# Nanobody mutations against sulfur reduction protein DsrE

The target is the archaeal sulfur reduction protein DsrE.

Target sequence: MTRTLTILLTRGPYVSEAADMAMKTALAARRRGYDVNIFLYLDGAWVSHIVGEKDYNNPGEWLRSAIKRGARVDQCERCTEARDLHQGDINEGIDISGSFRFIDMMSASDRVLTFGG

Starting nanobody, numbered sequentially: QVQLVESGGGMVQPGGSLRLSCAASGFTFSNYRMSWVRRAPGKGPEWVSTINSAGNQIDYADSVKGRFTISRDNAKNTLYLQMNSLKPEDTALYYCAKDVSRRNLESGYWGQGTQVTVSS

Structure prediction before any mutation:
Amino acid sequence: MTRTLTILLTRGPYVSEAADMAMKTALAARRRGYDVNIFLYLDGAWVSHIVGEKDYNNPGEWLRSAIKRGARVDQCERCTEARDLHQGDINEGIDISGSFRFIDMMSASDRVLTFGG
Amino acid sequence: QVQLVESGGGMVQPGGSLRLSCAASGFTFSNYRMSWVRRAPGKGPEWVSTINSAGNQIDYADSVKGRFTISRDNAKNTLYLQMNSLKPEDTALYYCAKDVSRRNLESGYWGQGTQVTVSS
């Protein structure tokens, strides 16, 4: 029986460890065989914008790794529009969606972890 | 403005096949999860299938699993539903939908629908 973990990220990268820990937790859970959902909300949406390669470990790199391993990633549409993130500004494999998608994720999950604050 | 235009419906005998198409415009289709939803006569909406933006994460309602195949062509902004082994209970108006939730199907954007009728 596969367990489902949902991760809500509300705080941006590079202002605390929240985004780092959220993305690392998602990747670790995928490696352990959990079904993983990630919802990028508020400033968490900025992780999607880390599209370039860096010479240091970063939340965008971990997010892309989690997606490659099958994590389901949705990002708040309103949060995306508010930050002027357009076509080409966001890592591939992220679905833009409304708040009802997050409710679906929570309802389908065994555990929900929130990273923010 | 979001526009979703379904086509490909029709009448078929039980056991037959149909392929539905949905032309999408007014948004960046390749960034959005897309769904098929249906309404049988006199009934409320029923979620049928969902496909993620990349096309590699797909879910089906139990009632259609193994018989229906959802797919998308992001270069053509088109969503598809291949329906095989059709049954009379599949008779419904089929809608292409954006931003729907399985728990609140009416929260999203729907096309006008295409009628599928499976005659006994």

All structures and effects on binding are computed, not measured.

## Ser53Asp + Ser107Arg

Predicted binding is far weaker with Ser53Asp + Ser107Arg than with the starting nanobody. Originally, Ser53 in CDR2 hydrogen-bonds to target Asp95 through both backbone and side chain, while the binder's Ser107 in CDR3 rests against target Phe100. The mutant cannot be placed reliably. Repulsion between the two aspartates is plausible, but either mutation could be responsible.

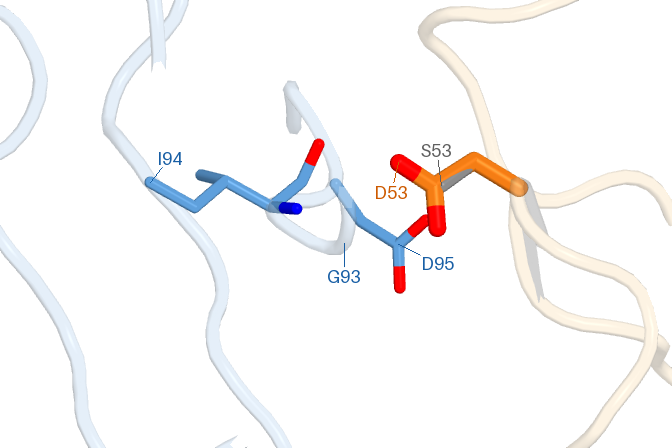
Ser53Asp overlaid on the earlier pose near target Ile94 and Asp95, with the old side chain gray, the new one orange and target residues blue. In every panel, a dashed line is a polar contact in that particular model; the text follows the consensus of the predictions, so the two can differ.

## Arg33Ser + Ser53Leu

The calculation strongly disfavors Arg33Ser + Ser53Leu. Arg33 in CDR1 forms salt bridges with target Asp74 and Asp95, although it also sits near the target's positive Arg72 and Arg101. Serine cannot make those bridges, and leucine removes the hydroxyl at position 53. Losing both kinds of polar contact may explain why no dependable complex emerges.

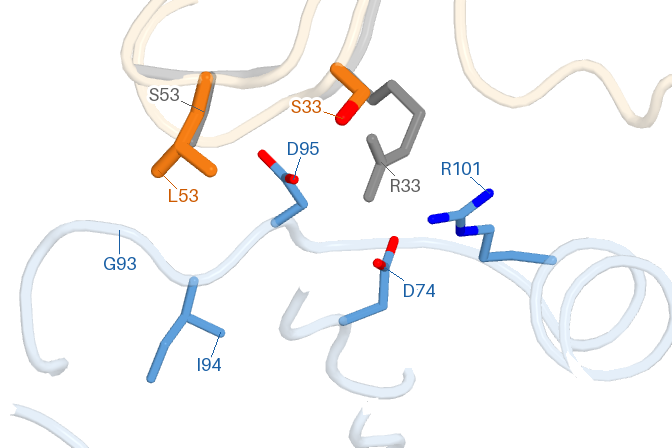
Arg33Ser + Ser53Leu overlaid on the earlier pose near target Asp74, Asp95 and Arg101.

## Asn31Leu

Asn31Leu improves the modelled interface and becomes the running best. This CDR1 residue keeps its backbone-to-backbone hydrogen bond with target Ile96 and now also packs against target Gln87 and Ile96. The gain probably comes from burying a nonpolar side chain without sacrificing the hydrogen bond.

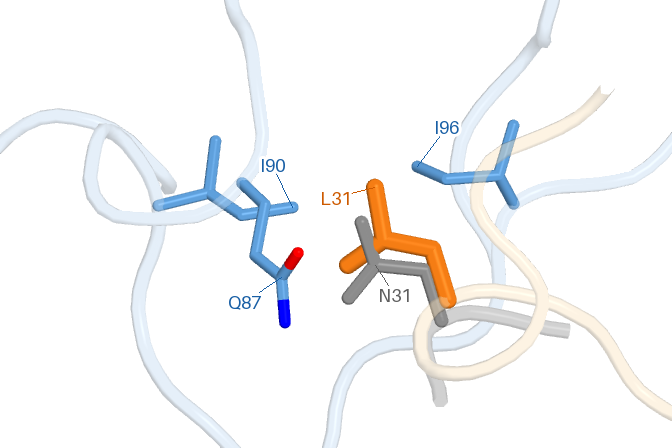
Asn31Leu beside target Gln87, Ile90 and Ile96.

## Tyr32Leu + Arg33Met

Tyr32Leu + Arg33Met comes out far behind the running best in the prediction. Tyr32 in CDR1 hydrogen-bonds to target Glu77 and lies against Glu77 and Ile96, while Arg33 pairs with the two target aspartates. The mutant has no reliable binding mode, perhaps because two hydrophobic replacements leave these acidic groups without polar partners.

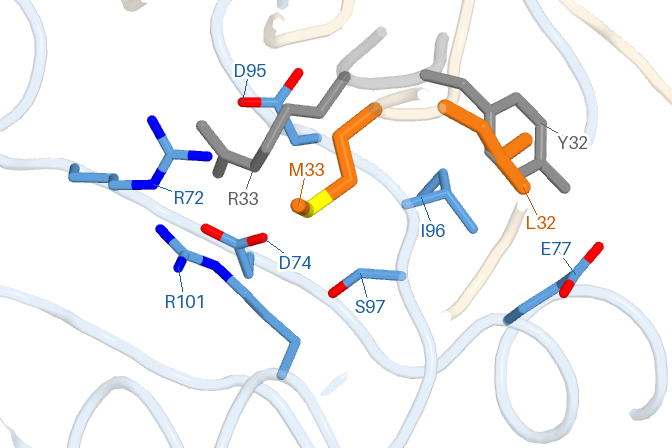
Tyr32Leu + Arg33Met with target Asp74, Glu77, Asp95 and Ile96.

## Ser53Thr + Arg102Ser

With Ser53Thr + Arg102Ser, predicted binding is weaker. Threonine keeps both hydrogen bonds to target Asp95 and adds packing there, but the binder's Arg33 stops packing on that aspartate. In CDR3, Arg102 only grazes target Asp104, and serine makes no lasting contact. The extra methyl group may crowd the Asp95 site, though the two effects cannot be separated.

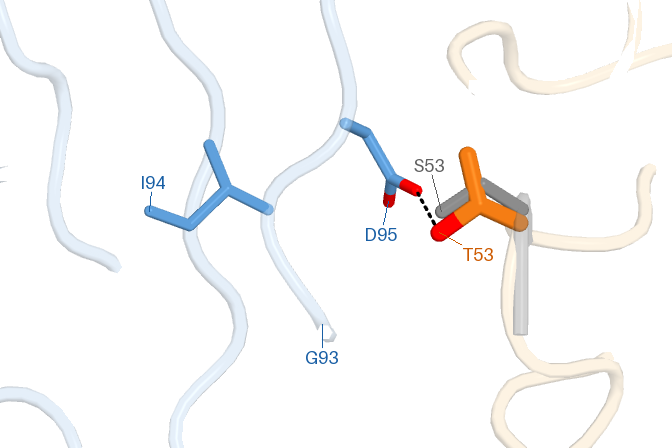
Ser53Thr beside target Gly93, Ile94 and Asp95.

## Ser53His + Asp99Lys

The modelled interface deteriorates sharply with Ser53His + Asp99Lys. Asp99 in CDR3 lies near the similarly charged target Glu77, so lysine could in principle offer an attraction. Histidine, however, puts a ring where a small serine meets target Asp95. That bulk may be the problem, but the mutant's placement is too uncertain to tell.

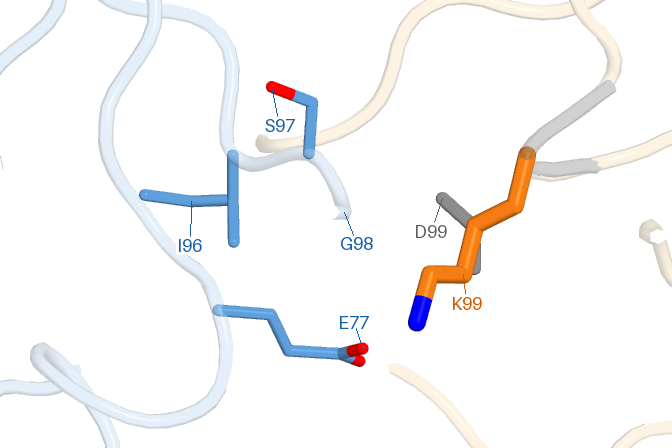
Asp99Lys overlaid on the earlier pose near target Glu77, Ile96 and Ser97.

## Gln57Glu + Ser101Asn

Gln57Glu + Ser101Asn is disfavored by the calculation. In CDR2, Glu57 retains glutamine's packing against target Arg72 and adds a salt bridge. In CDR3, Asn101 stays against target Phe100 but loses serine's hydrogen bond to target Asp104. The lost bond may matter more than the new charge pair.

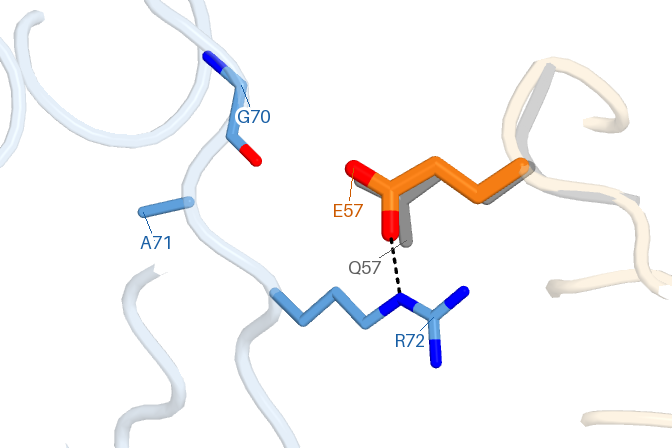
Gln57Glu beside target Gly70, Ala71 and Arg72.

## Gln57Asn + Arg103Ser

Predicted binding is essentially unchanged by Gln57Asn + Arg103Ser, so the running best stands. The shorter Asn57 still reaches target Arg72. In CDR3, Ser103 trades arginine's packing on target Ser107 for backbone and side-chain hydrogen bonds to target Asp104, and the binder's Asn104 settles against target Phe100. Gains and losses appear to balance.

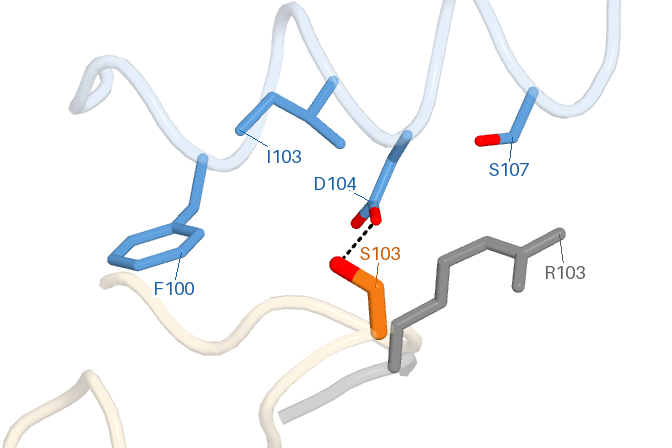
Arg103Ser with target Phe100, Asp104 and Ser107.

## Arg33Gln + Asn104Gln

Arg33Gln + Asn104Gln comes out about level in the prediction and is not kept. Gln33 replaces the salt bridges with a hydrogen bond to target Arg72 and a backbone hydrogen bond to target Asp95. The binder's Gln104 and Asp99 now pack on target Phe100, while its Ser107 leaves that ring and its Asp59 loses a salt bridge to target Arg72. Position 33 apparently can do without a positive charge, perhaps partly because repulsion from target Arg101 disappears with it.

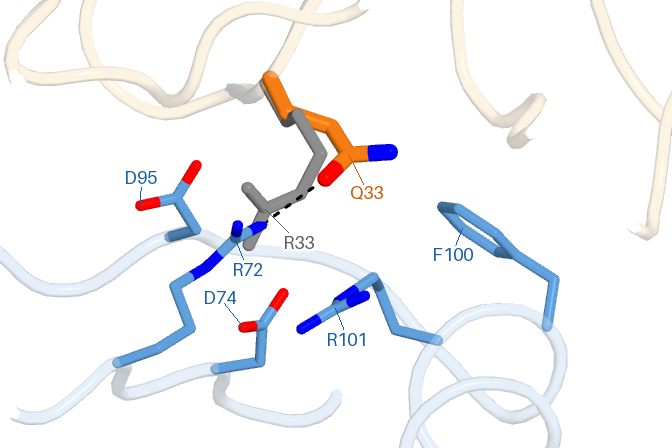
Arg33Gln among target Arg72, Asp74, Asp95 and Arg101.

## Arg33Asp + Ser101Tyr

Arg33Asp + Ser101Tyr makes predicted binding much weaker, leaving no trustworthy pose. Aspartate brings a negative charge to a position facing target Asp74 and Asp95. Tyrosine is far larger than the serine that touches target Phe100 and bonds to target Asp104. Repulsion, crowding or both could be at work.

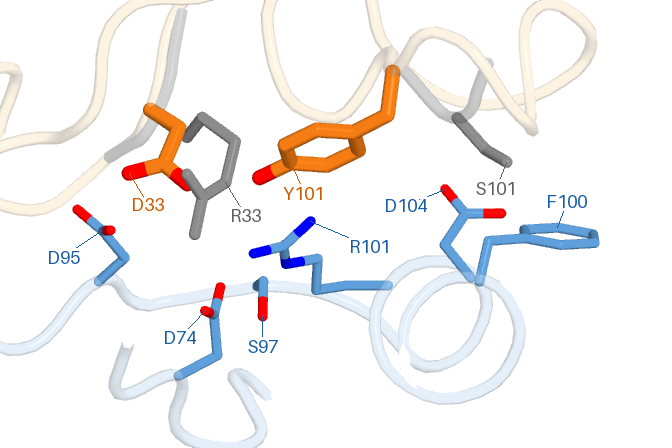
Arg33Asp + Ser101Tyr overlaid on the earlier pose near target Asp74, Asp95, Phe100 and Asp104.

## Leu31Asn + Gln57Asn

The prediction puts Leu31Asn + Gln57Asn behind the running best. Restoring Asn31 preserves the backbone bond but gives up leucine's packing on target Gln87 and Ile96. Asn57 remains against target Arg72 and gains a hydrogen bond to it. Since Gln57Asn also appears in an earlier neutral mutant, the missing leucine is the likelier cause.

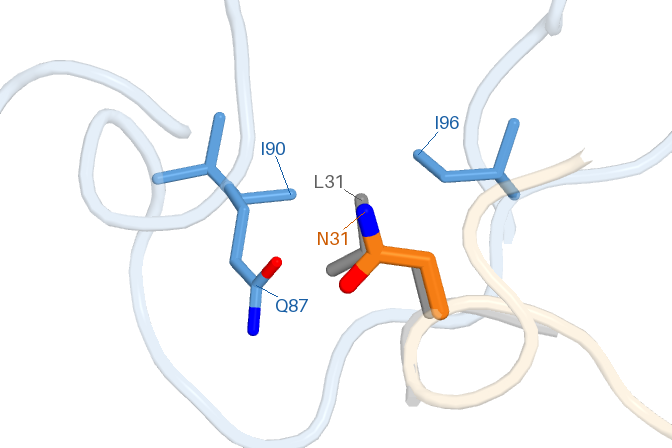
Leu31Asn beside target Gln87, Ile90 and Ile96.

## Ser30Thr + Arg33Leu

The modelled interface deteriorates with Ser30Thr + Arg33Leu. Position 30 in CDR1 hydrogen-bonds to target Gln87 as either serine or threonine. Leu33 lies against target Asp95 and Arg101 but loses both salt bridges, while the binder's Asn104 gains packing on target Phe100. Nonpolar contact seems a poor substitute for a polar partner beside the aspartates.

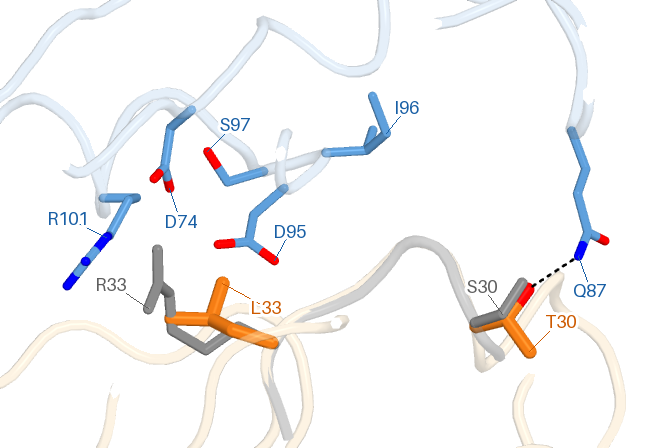
Ser30Thr + Arg33Leu with target Asp74, Gln87, Asp95 and Arg101.

## Arg33His + Ser53Gly

The calculation favors Arg33His + Ser53Gly, and both mutations join Leu31 in the running best. In place of the salt bridges, His33 hydrogen-bonds to target Asp74 and packs against Asp74, Asp95 and Arg101. Gly53 keeps only the backbone bond to target Asp95. In CDR3, Asp99 and Asn104 take over from Ser107 against target Phe100, and Arg103 gains packing on target Asp104.

A largely neutral, polar ring may suit this patch of mixed charges, and glycine may give it room. Neither mutation can be credited alone.

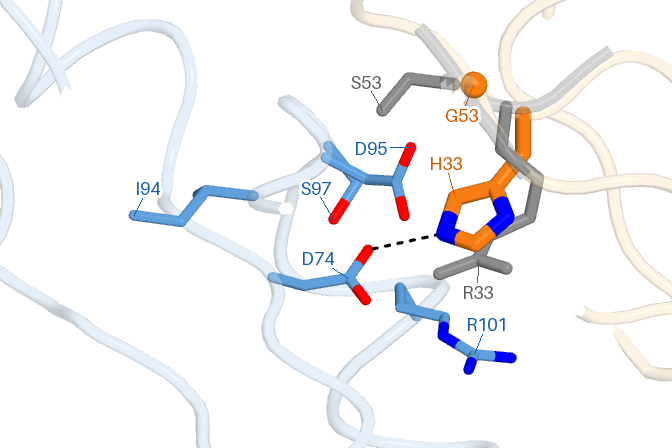
Arg33His + Ser53Gly with target Asp74, Asp95 and Arg101.

## Lys98Asn + Val100Tyr

Lys98Asn + Val100Tyr falls far behind in the prediction. In CDR3, Lys98 forms a salt bridge with target Glu77, and Val100 merely brushes target Phe100. Asparagine removes the charge and tyrosine adds bulk. Either might explain why the mutant finds no convincing placement.

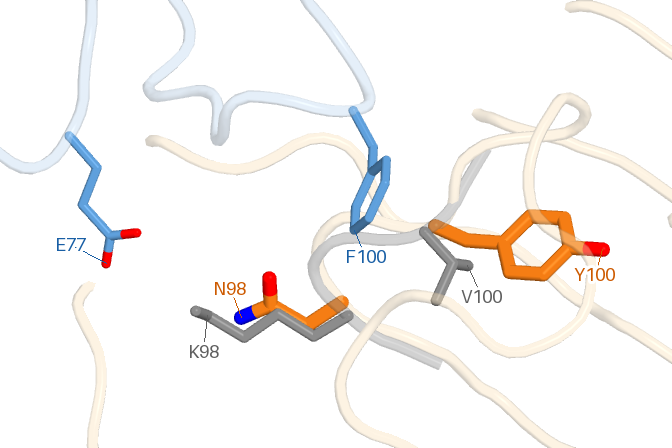
Lys98Asn + Val100Tyr with target Glu77 and Phe100.

## Gly53Asn

Predicted binding is far weaker with Gly53Asn alone. Glycine contacts target Asp95 through its backbone, whereas the mutant has no well-defined pose. A size limit would fit: glycine, serine and threonine all retain the backbone bond, while every mutant so far with something larger here loses a reliable placement.

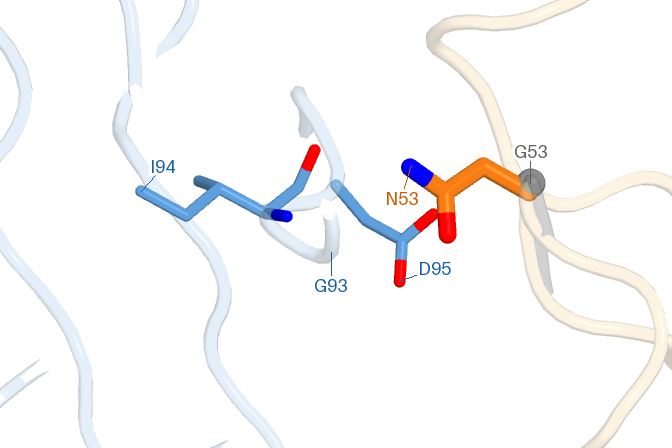
Gly53Asn overlaid on the earlier pose near target Gly93, Ile94 and Asp95.

## Gly53Tyr + Asn104Trp

Gly53Tyr + Asn104Trp is heavily disfavored by the calculation. Large aromatics replace the glycine at target Asp95 and the asparagine on target Phe100, and the new contacts cannot be established. Crowding at position 53 could suffice, so this mutant says little about tryptophan.

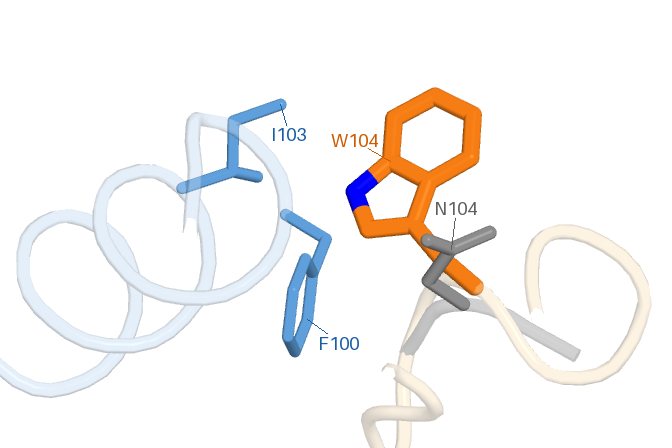
Asn104Trp overlaid on the earlier pose near target Phe100 and Ile103.

## His33Gln

His33Gln weakens predicted binding. Glutamine loses the hydrogen bond to target Asp74 and only skims target Asp95, Phe100 and Arg101. Elsewhere, the binder's Lys98 loses its bridge to target Glu77, and its Arg103 stops packing on target Asp104. New hydrogen bonds from Gln57 to the target's Gly70 backbone and from Arg103 to target Ser107 apparently do not compensate. This single mutation suggests that histidine itself contributes in the Gly53 background.

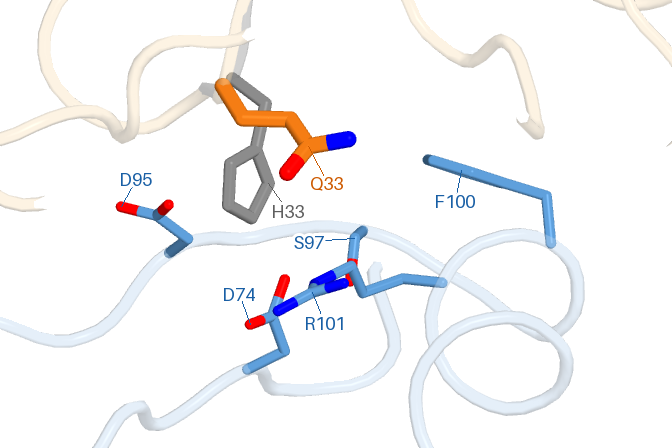
His33Gln among target Asp74, Asp95, Phe100 and Arg101.

## Gly55Ser + Lys98Arg

Gly55Ser + Lys98Arg comes out ahead in the prediction and becomes the running best. Position 55 in CDR2 has no persistent target contact before or after, and Arg98 preserves the salt bridge with target Glu77. Elsewhere in the binder, Asn52 gains packing and a hydrogen bond with target Asp95, and Gln57 bonds to target Arg101. Meanwhile, Asp59 loses its bridge to target Arg72, and Ser101 its packing on target Phe100. The mutated residues' own contacts do not explain the gain, which may reflect a shift in the loops.

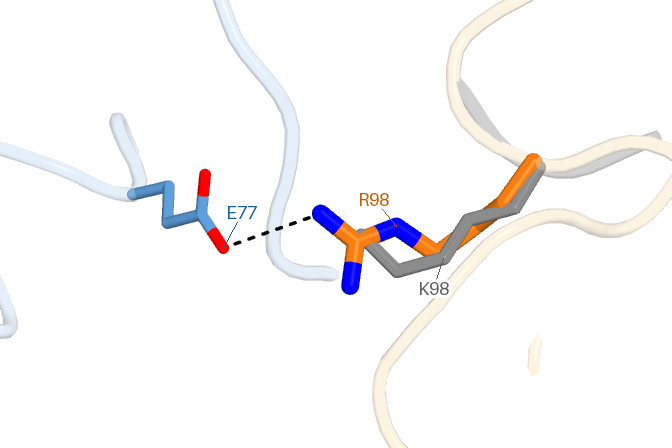
Lys98Arg beside target Glu77.

## The resulting design

The overall best carries Asn31Leu + Arg33His + Ser53Gly + Gly55Ser + Lys98Arg. Its predicted binding is far stronger than that of the starting nanobody, and its interface is modelled with confidence.

Final sequence: QVQLVESGGGMVQPGGSLRLSCAASGFTFSLYHMSWVRRAPGKGPEWVSTINGASNQIDYADSVKGRFTISRDNAKNTLYLQMNSLKPEDTALYYCARDVSRRNLESGYWGQGTQVTVSS

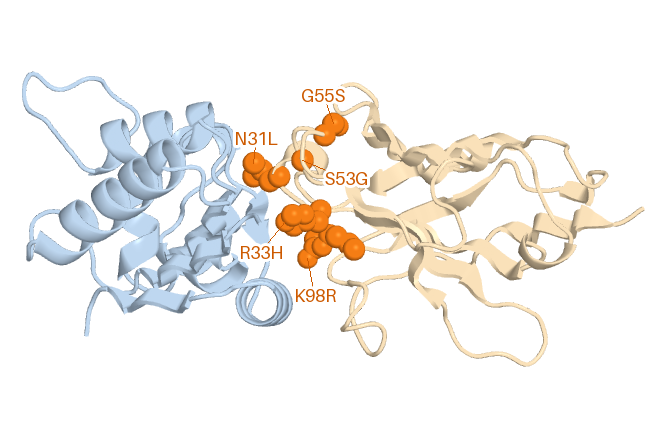
The final complex, with the target pale blue, the binder pale orange and side chains that differ from the start as orange spheres.

## What DsrE wants from a binder

The predictions favor a close fit along the target strand containing Asp95 and Ile96. In CDR1, that means a hydrophobic Leu31 against target Gln87 and Ile96, Tyr32 bonded to target Glu77, and a polar His33 ring at target Asp74 and Asp95. In CDR2, they favor a very small residue at 53, whose backbone joins Asn52 in bonding to target Asp95. In CDR3, the favored designs keep a positive residue at 98 for target Glu77, a small hydrogen-bond donor at 101 for target Asp104, and some packing on target Phe100.

The clearest things to avoid are bulk at binder position 53 and, in the Gly53 background, exchanging His33 for glutamine. Mutants with an acidic or purely hydrophobic residue at 33, or lacking Tyr32, Ser101 or the charge at 98, are also disfavored by the calculation, although that evidence comes from paired mutations.